User: What surface does this minibinder cover on its target, hydroxymyristoyl-ACP dehydratase from Nevskiaceae?

Target: MRISDRIGADHPSLPGHFPGHPIVPGVVLLDAVRVAAQQALAPGVLLALPMIKFLQPVMPEQPFEIVLQPGAGGRIAFRIEIDGAIAVQGSLQFASP

Starting binder: MSELEELAKKVKEKGEELISKLANIPYFKKNPFAAGNLYNELAAGEIPADEYEKIIKEPEKSGFSKEDLEELKEIVKKGDKLAEETRKFLLGQ

Predicted starting complex, target first:
Amino acid sequence: MRISDRIGADHPSLPGHFPGHPIVPGVVLLDAVRVAAQQALAPGVLLALPMIKFLQPVMPEQPFEIVLQPGAGGRIAFRIEIDGAIAVQGSLQFASP
Amino acid sequence: MSELEELAKKVKEKGEELISKLANIPYFKKNPFAAGNLYNELAAGEIPADEYEKIIKEPEKSGFSKEDLEELKEIVKKGDKLAEETRKFLLGQ
């Protein structure tokens, strides 16, 4: 499952992150993933984020894709892709149905 | 302000000292994207960050002085608490 997104250059989290080099904060990306998963899959209560790796920065106004892959036991694997390259990857643990 | 915007603001406020110290290390002045990735790992990711482990494994290749390496280790230690706060907010705890 793929959801397109971007973070606007006017996003209130961007000032000072990092000075002279605006980079979308990782927590903003994780919340976008959480929202996408909840809207697309309605998985219930989020219990944990077992694995998260930040591999390359995401810039303001840079389009990215959230890729979701439901697994067993309420686990949802995710990645954020930019032009087919992985920028962020990890998993979400939701309560089992 | 959304829950995420509040979380991002709190994480940023708690991390401002770490951002400043990280940005002043010479390696990260030359490699600002590495600094951004390391901060994202510290503030929201799993610890230790991949960039941190590369530096610790072969600090001479990165040009780290002994003093800069010890400062980096302290930054990472403080980041563990920041990542815990981030997870609390994402989980609604």

Expert: The 93-residue helical binder covers loops rich in histidine and proline, a partly hydrophobic helix, and a strand with backbone available for hydrogen bonding. All structures and outcomes here are computed predictions rather than measurements.

User: What do the binder mutations L7W and L90K do?

Expert: They bring a predicted loss. Binder L7 has no steady contact, while L90 rests against target L30, D31 and L49. Lysine may suit that mostly hydrophobic patch poorly, but the mutant cannot be placed reliably, and either mutation could be responsible.

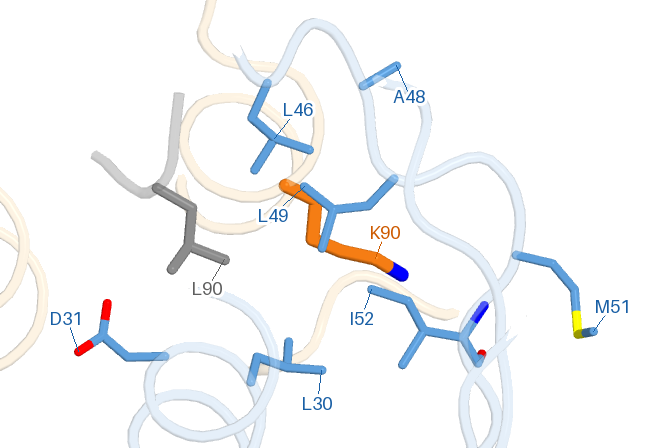
L90K laid onto the earlier pose near target L30, D31 and L49, with the old side chain gray, the new one orange and target residues blue. Each close-up shows one of several predicted models, with close polar atoms joined by dashes; the text follows the consensus of the predictions, so the two can differ.

User: And E5V with L90K?

Expert: Again a predicted loss, with no dependable pose, so the start remains the working design. Binder E5 has no steady contact to give up. Suspicion falls on the shared L90K, though neither mutant isolates it.

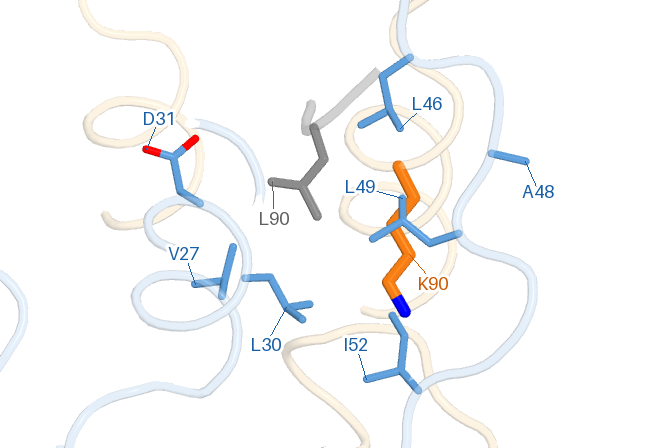
L90K overlaid on the earlier pose, beside target V27, L30 and L49.

User: What about N37I?

Expert: This is a predicted gain, and it becomes the working design. In binder helix 3, asparagine hydrogen-bonds to the backbone of target L55 and touches Q56; isoleucine lies against Q56 and P57. Nonpolar contact with the proline ring seems to outweigh losing both that bond and one from binder E41 to the target F54 backbone.

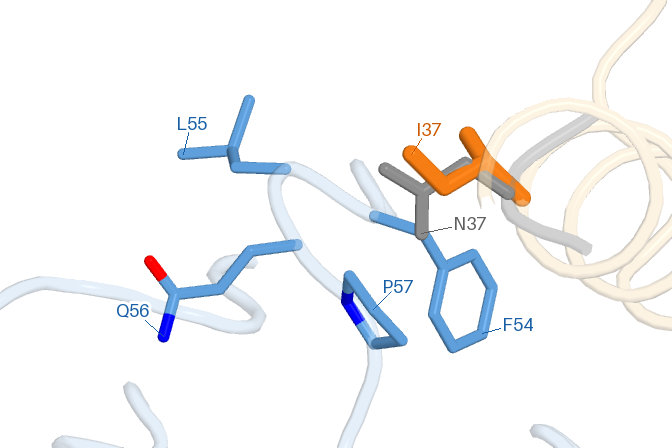
N37I beside target L55, Q56 and P57.

User: How do L7F, A8E and E46D fare together?

Expert: They give a predicted gain, and all three carry forward. Binder F7 keeps target V27 but leaves D31, and E8 keeps target S13 but leaves P12. The shorter loop residue D46 trades a hydrogen bond to the target K53 backbone for two to the I52 backbone. Binder L4 and F89 also reach target V27. No single mutation can take the credit.

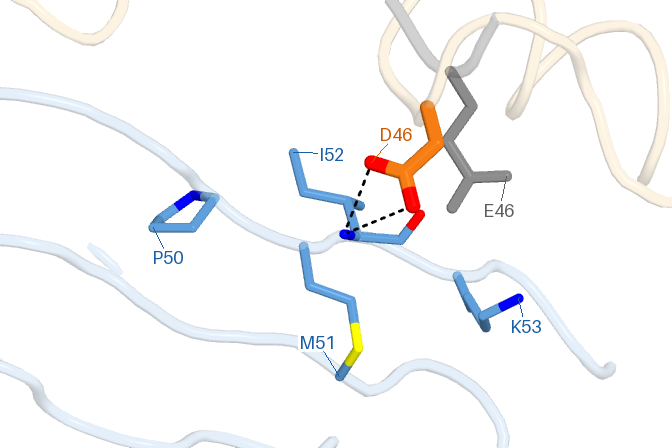
E46D along target M51, I52 and K53.

User: What happens with I19V and F89R?

Expert: A large predicted loss follows. In the working design, binder I19 touches target H17 and F18, and binder F89 meets target V27 and D31; the mutant's placement is uncertain. Shortening one hydrophobic side chain or putting a charge in place of the other could each hurt.

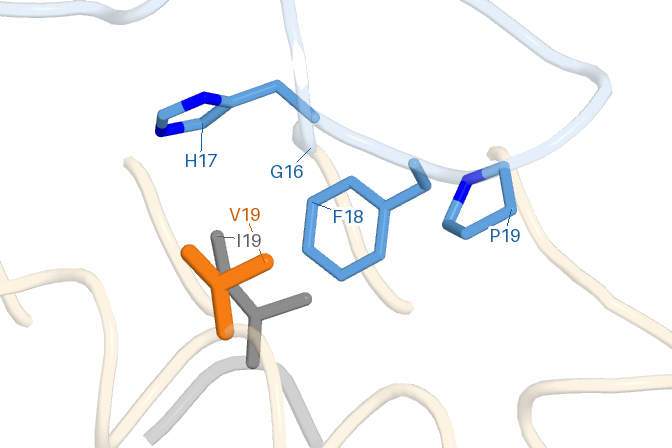
I19V near target H17 and F18.

User: And D46W alone?

Expert: The predicted loss is large. Binder D46 fits against target M51 and hydrogen-bonds to the I52 backbone, whereas the mutant has no reliable pose. A bulky indole plausibly prevents that close approach to the strand.

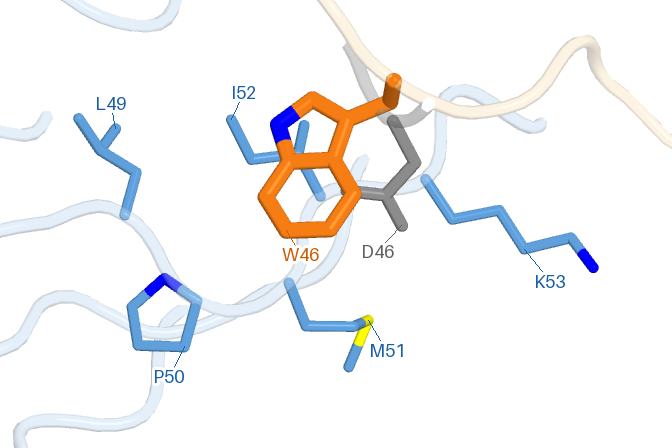
D46W beside target M51 and I52.

User: What if P32L accompanies D46W?

Expert: That is also a large predicted loss. Binder P32 normally touches target H21, but neither new residue can be located with confidence. D46W suffices for such a loss, so this says little about P32L.

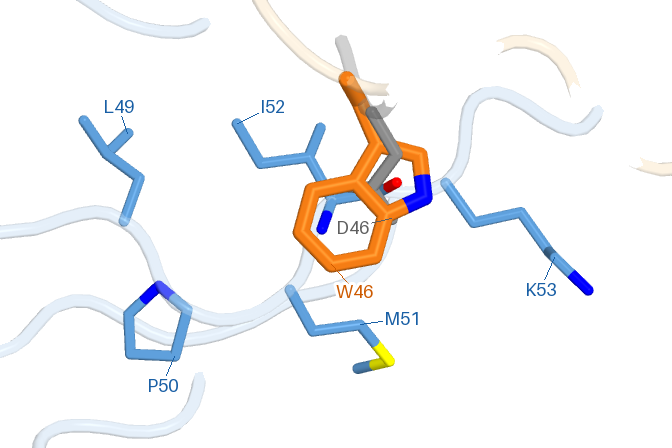
D46W near target residues L49 through K53.

User: What does L4H do?

Expert: It produces a predicted loss. In binder helix 1, leucine covers target V27, V28 and D31. Histidine hydrogen-bonds to D31 but leaves both valines, suggesting that hydrophobic coverage is worth more here than the polar bond.

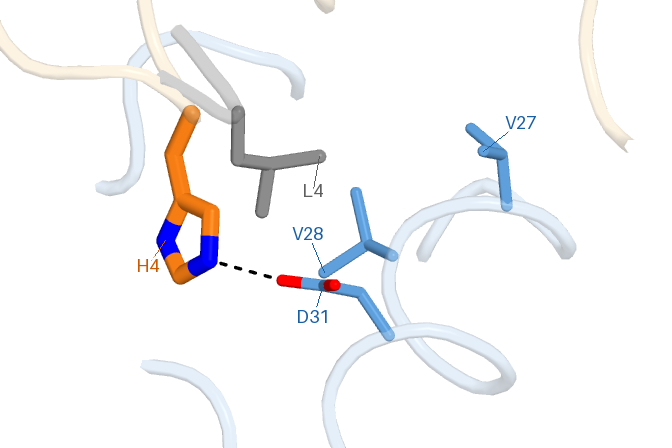
L4H beside target V27, V28 and D31.

User: How about E5N with F7L?

Expert: The pair comes out as a predicted loss. Binder position 5 lets go of target P12, position 7 lets go of target V27, and binder L4 and E8 shed contacts too. The shorter side chains may leave this end of helix 1 less well seated.

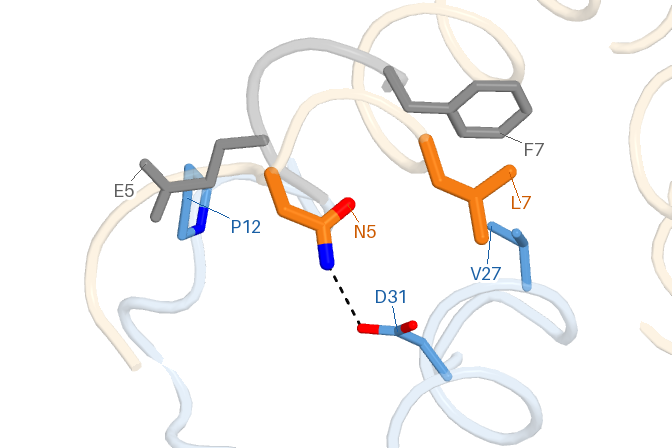
F7L and E5N with target P12, V27 and D31.

User: And A23L?

Expert: A predicted gain puts it in the working design. Alanine in binder helix 1 makes no steady contact, while leucine reaches target F18, probably extending the hydrophobic cover of that ring. Binder E41 also regains its hydrogen bond to the target F54 backbone.

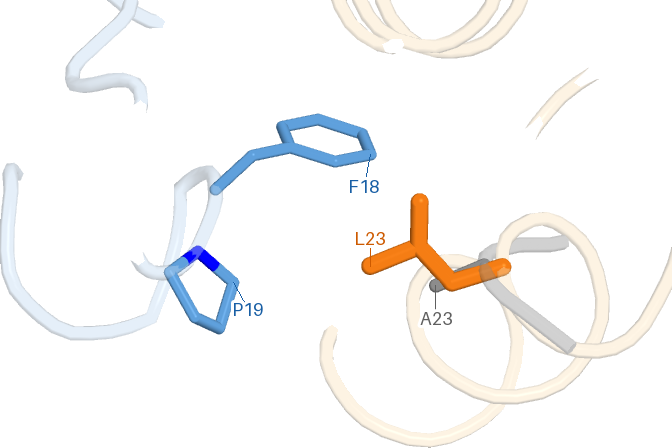
A23L near target F18 and P19.

User: What comes of K12E and F33N?

Expert: They yield a predicted gain, and both stay. Binder F33 lies against target I23 and P57; asparagine keeps P57 and hydrogen-bonds to target H21. Binder Y39 adds a hydrogen bond to target H17. Polar partners may suit these histidines, although K12E, without steady contact before or after, could contribute indirectly.

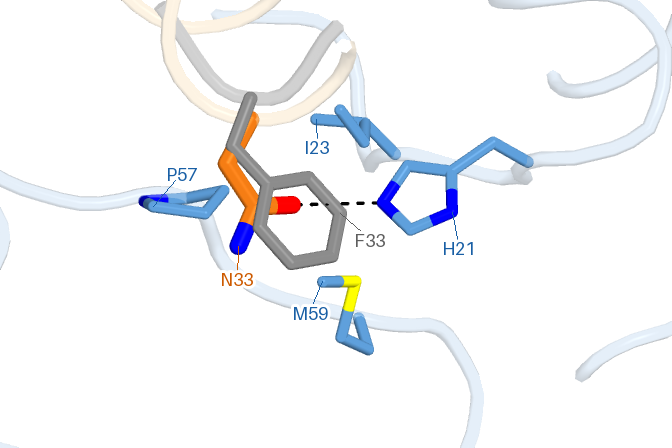
F33N among target H21, I23 and P57.

User: What about F7L with P32L?

Expert: Together they register a predicted loss. Binder L32 keeps proline's contact with target H21 and adds F18. However, binder position 7 loses target V27, and binder L4 and E5 lose contacts as well. The resemblance to the earlier F7L mutant suggests that the aromatic ring helps seat helix 1.

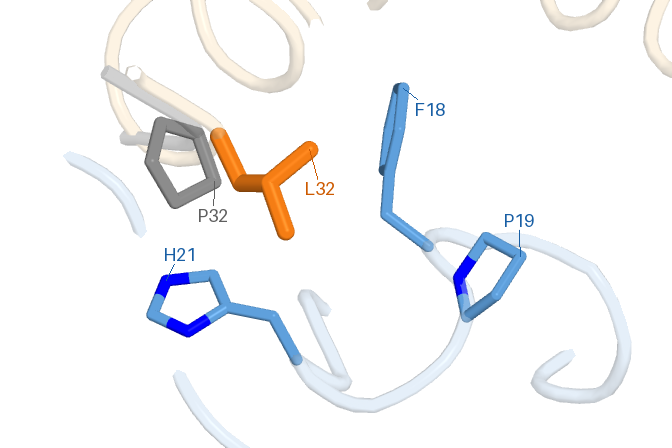
P32L beside target F18 and H21.

User: And E8L with D50N?

Expert: The prediction is essentially unchanged, so the working design stays. Binder position 8 touches target S13 either way. In binder helix 4, N50 gives up aspartate's salt bridge to target K53 and only grazes the strand. Either the bridge matters little or the mutations offset each other.

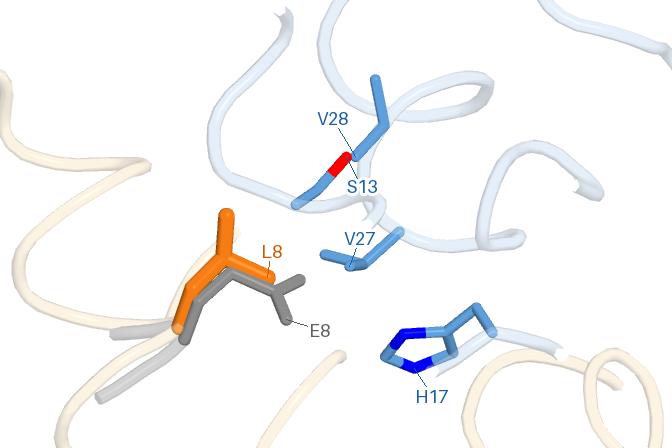
E8L near target S13, V27 and V28.

User: How do E8I and P32L do?

Expert: They make a predicted gain and are both kept. Binder I8 still touches target S13, and binder L32 still touches target H21, while binder L4 exchanges target V27 for D31. These similar contacts do not explain the improvement.

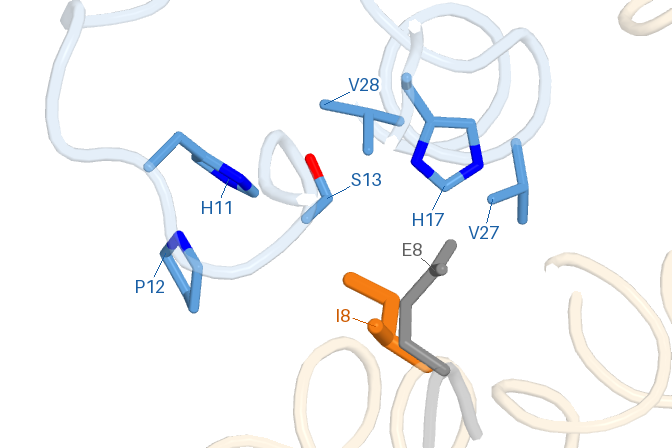
E8I near target H11, P12 and S13.

User: What follows from I8Y and Y39N?

Expert: This mutant shows a large predicted loss. Binder Y8 keeps target S13, adds H11 and V28, and hydrogen-bonds to D31, but binder L4 and E5 lose contacts. Binder N39 retains target F18 yet loses tyrosine's packing and hydrogen bond with H17. Removing that ring, or crowding helix 1 with another, may outweigh the additions.

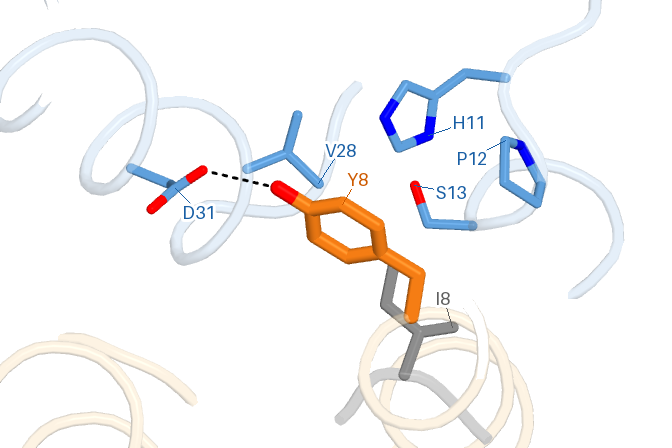
I8Y among target H11, S13, V28 and D31.

User: And E41R, A44L and F89L?

Expert: The result is a large predicted loss. Binder R41 keeps target F54 and bonds to its backbone, and binder L44 extends alanine's contacts with target G26 and F54 to V27, L30 and I52. Meanwhile, binder L89 loses target V27, and binder Y39 loses its bond to target H17. Added bulk may shift the interface, but the three effects cannot be separated.

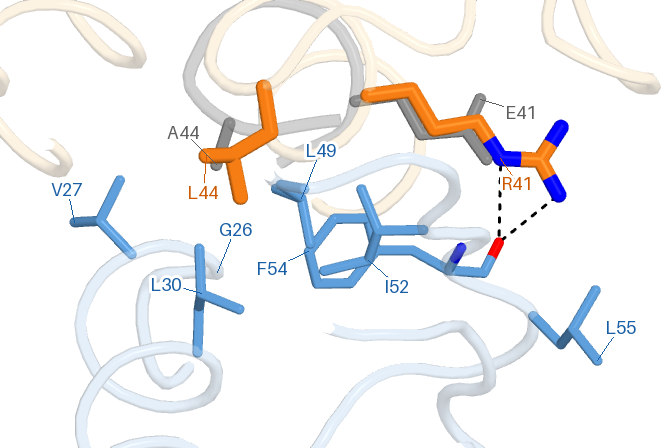
A44L and E41R near target G26, V27, I52 and F54.

User: Which design is best overall, and what does this target want?

Expert: The best is the working design, a large predicted gain over the start with a confidently modelled interface. It carries L7F, A8I, K12E, A23L, P32L, F33N, N37I and E46D.

Final binder: MSELEEFIKKVEEKGEELISKLLNIPYFKKNLNAAGILYNELAAGDIPADEYEKIIKEPEKSGFSKEDLEELKEIVKKGDKLAEETRKFLLGQ

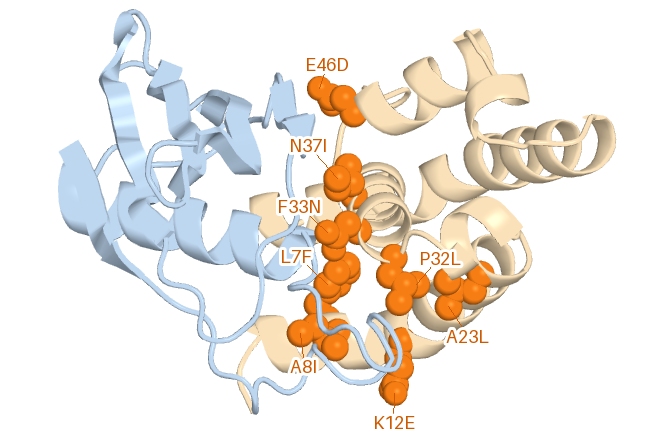
The final complex, with the target pale blue, the binder pale orange and side chains that differ from the start as orange spheres.

The predictions favor hydrophobic cover for target V27, V28, L30 and L49, supplied by binder L4, F7, F89, L90 and L91. They also favor nonpolar side chains at binder 19 and 23 around target F18, and isoleucine at binder 37 against target P57. Polar groups belong where they find partners: binder N33 and Y39 at target H21 and H17, binder N40 at the target V24 and G26 backbone, and a compact binder D46 at the target I52 backbone.

The clearest things to avoid in the binder are tryptophan at 46 and histidine at 4. With less certainty, because the mutations come in combinations, the predictions also disfavor positive charge at 89 or 90, removing the rings at 7 or 39, and added bulk at 44.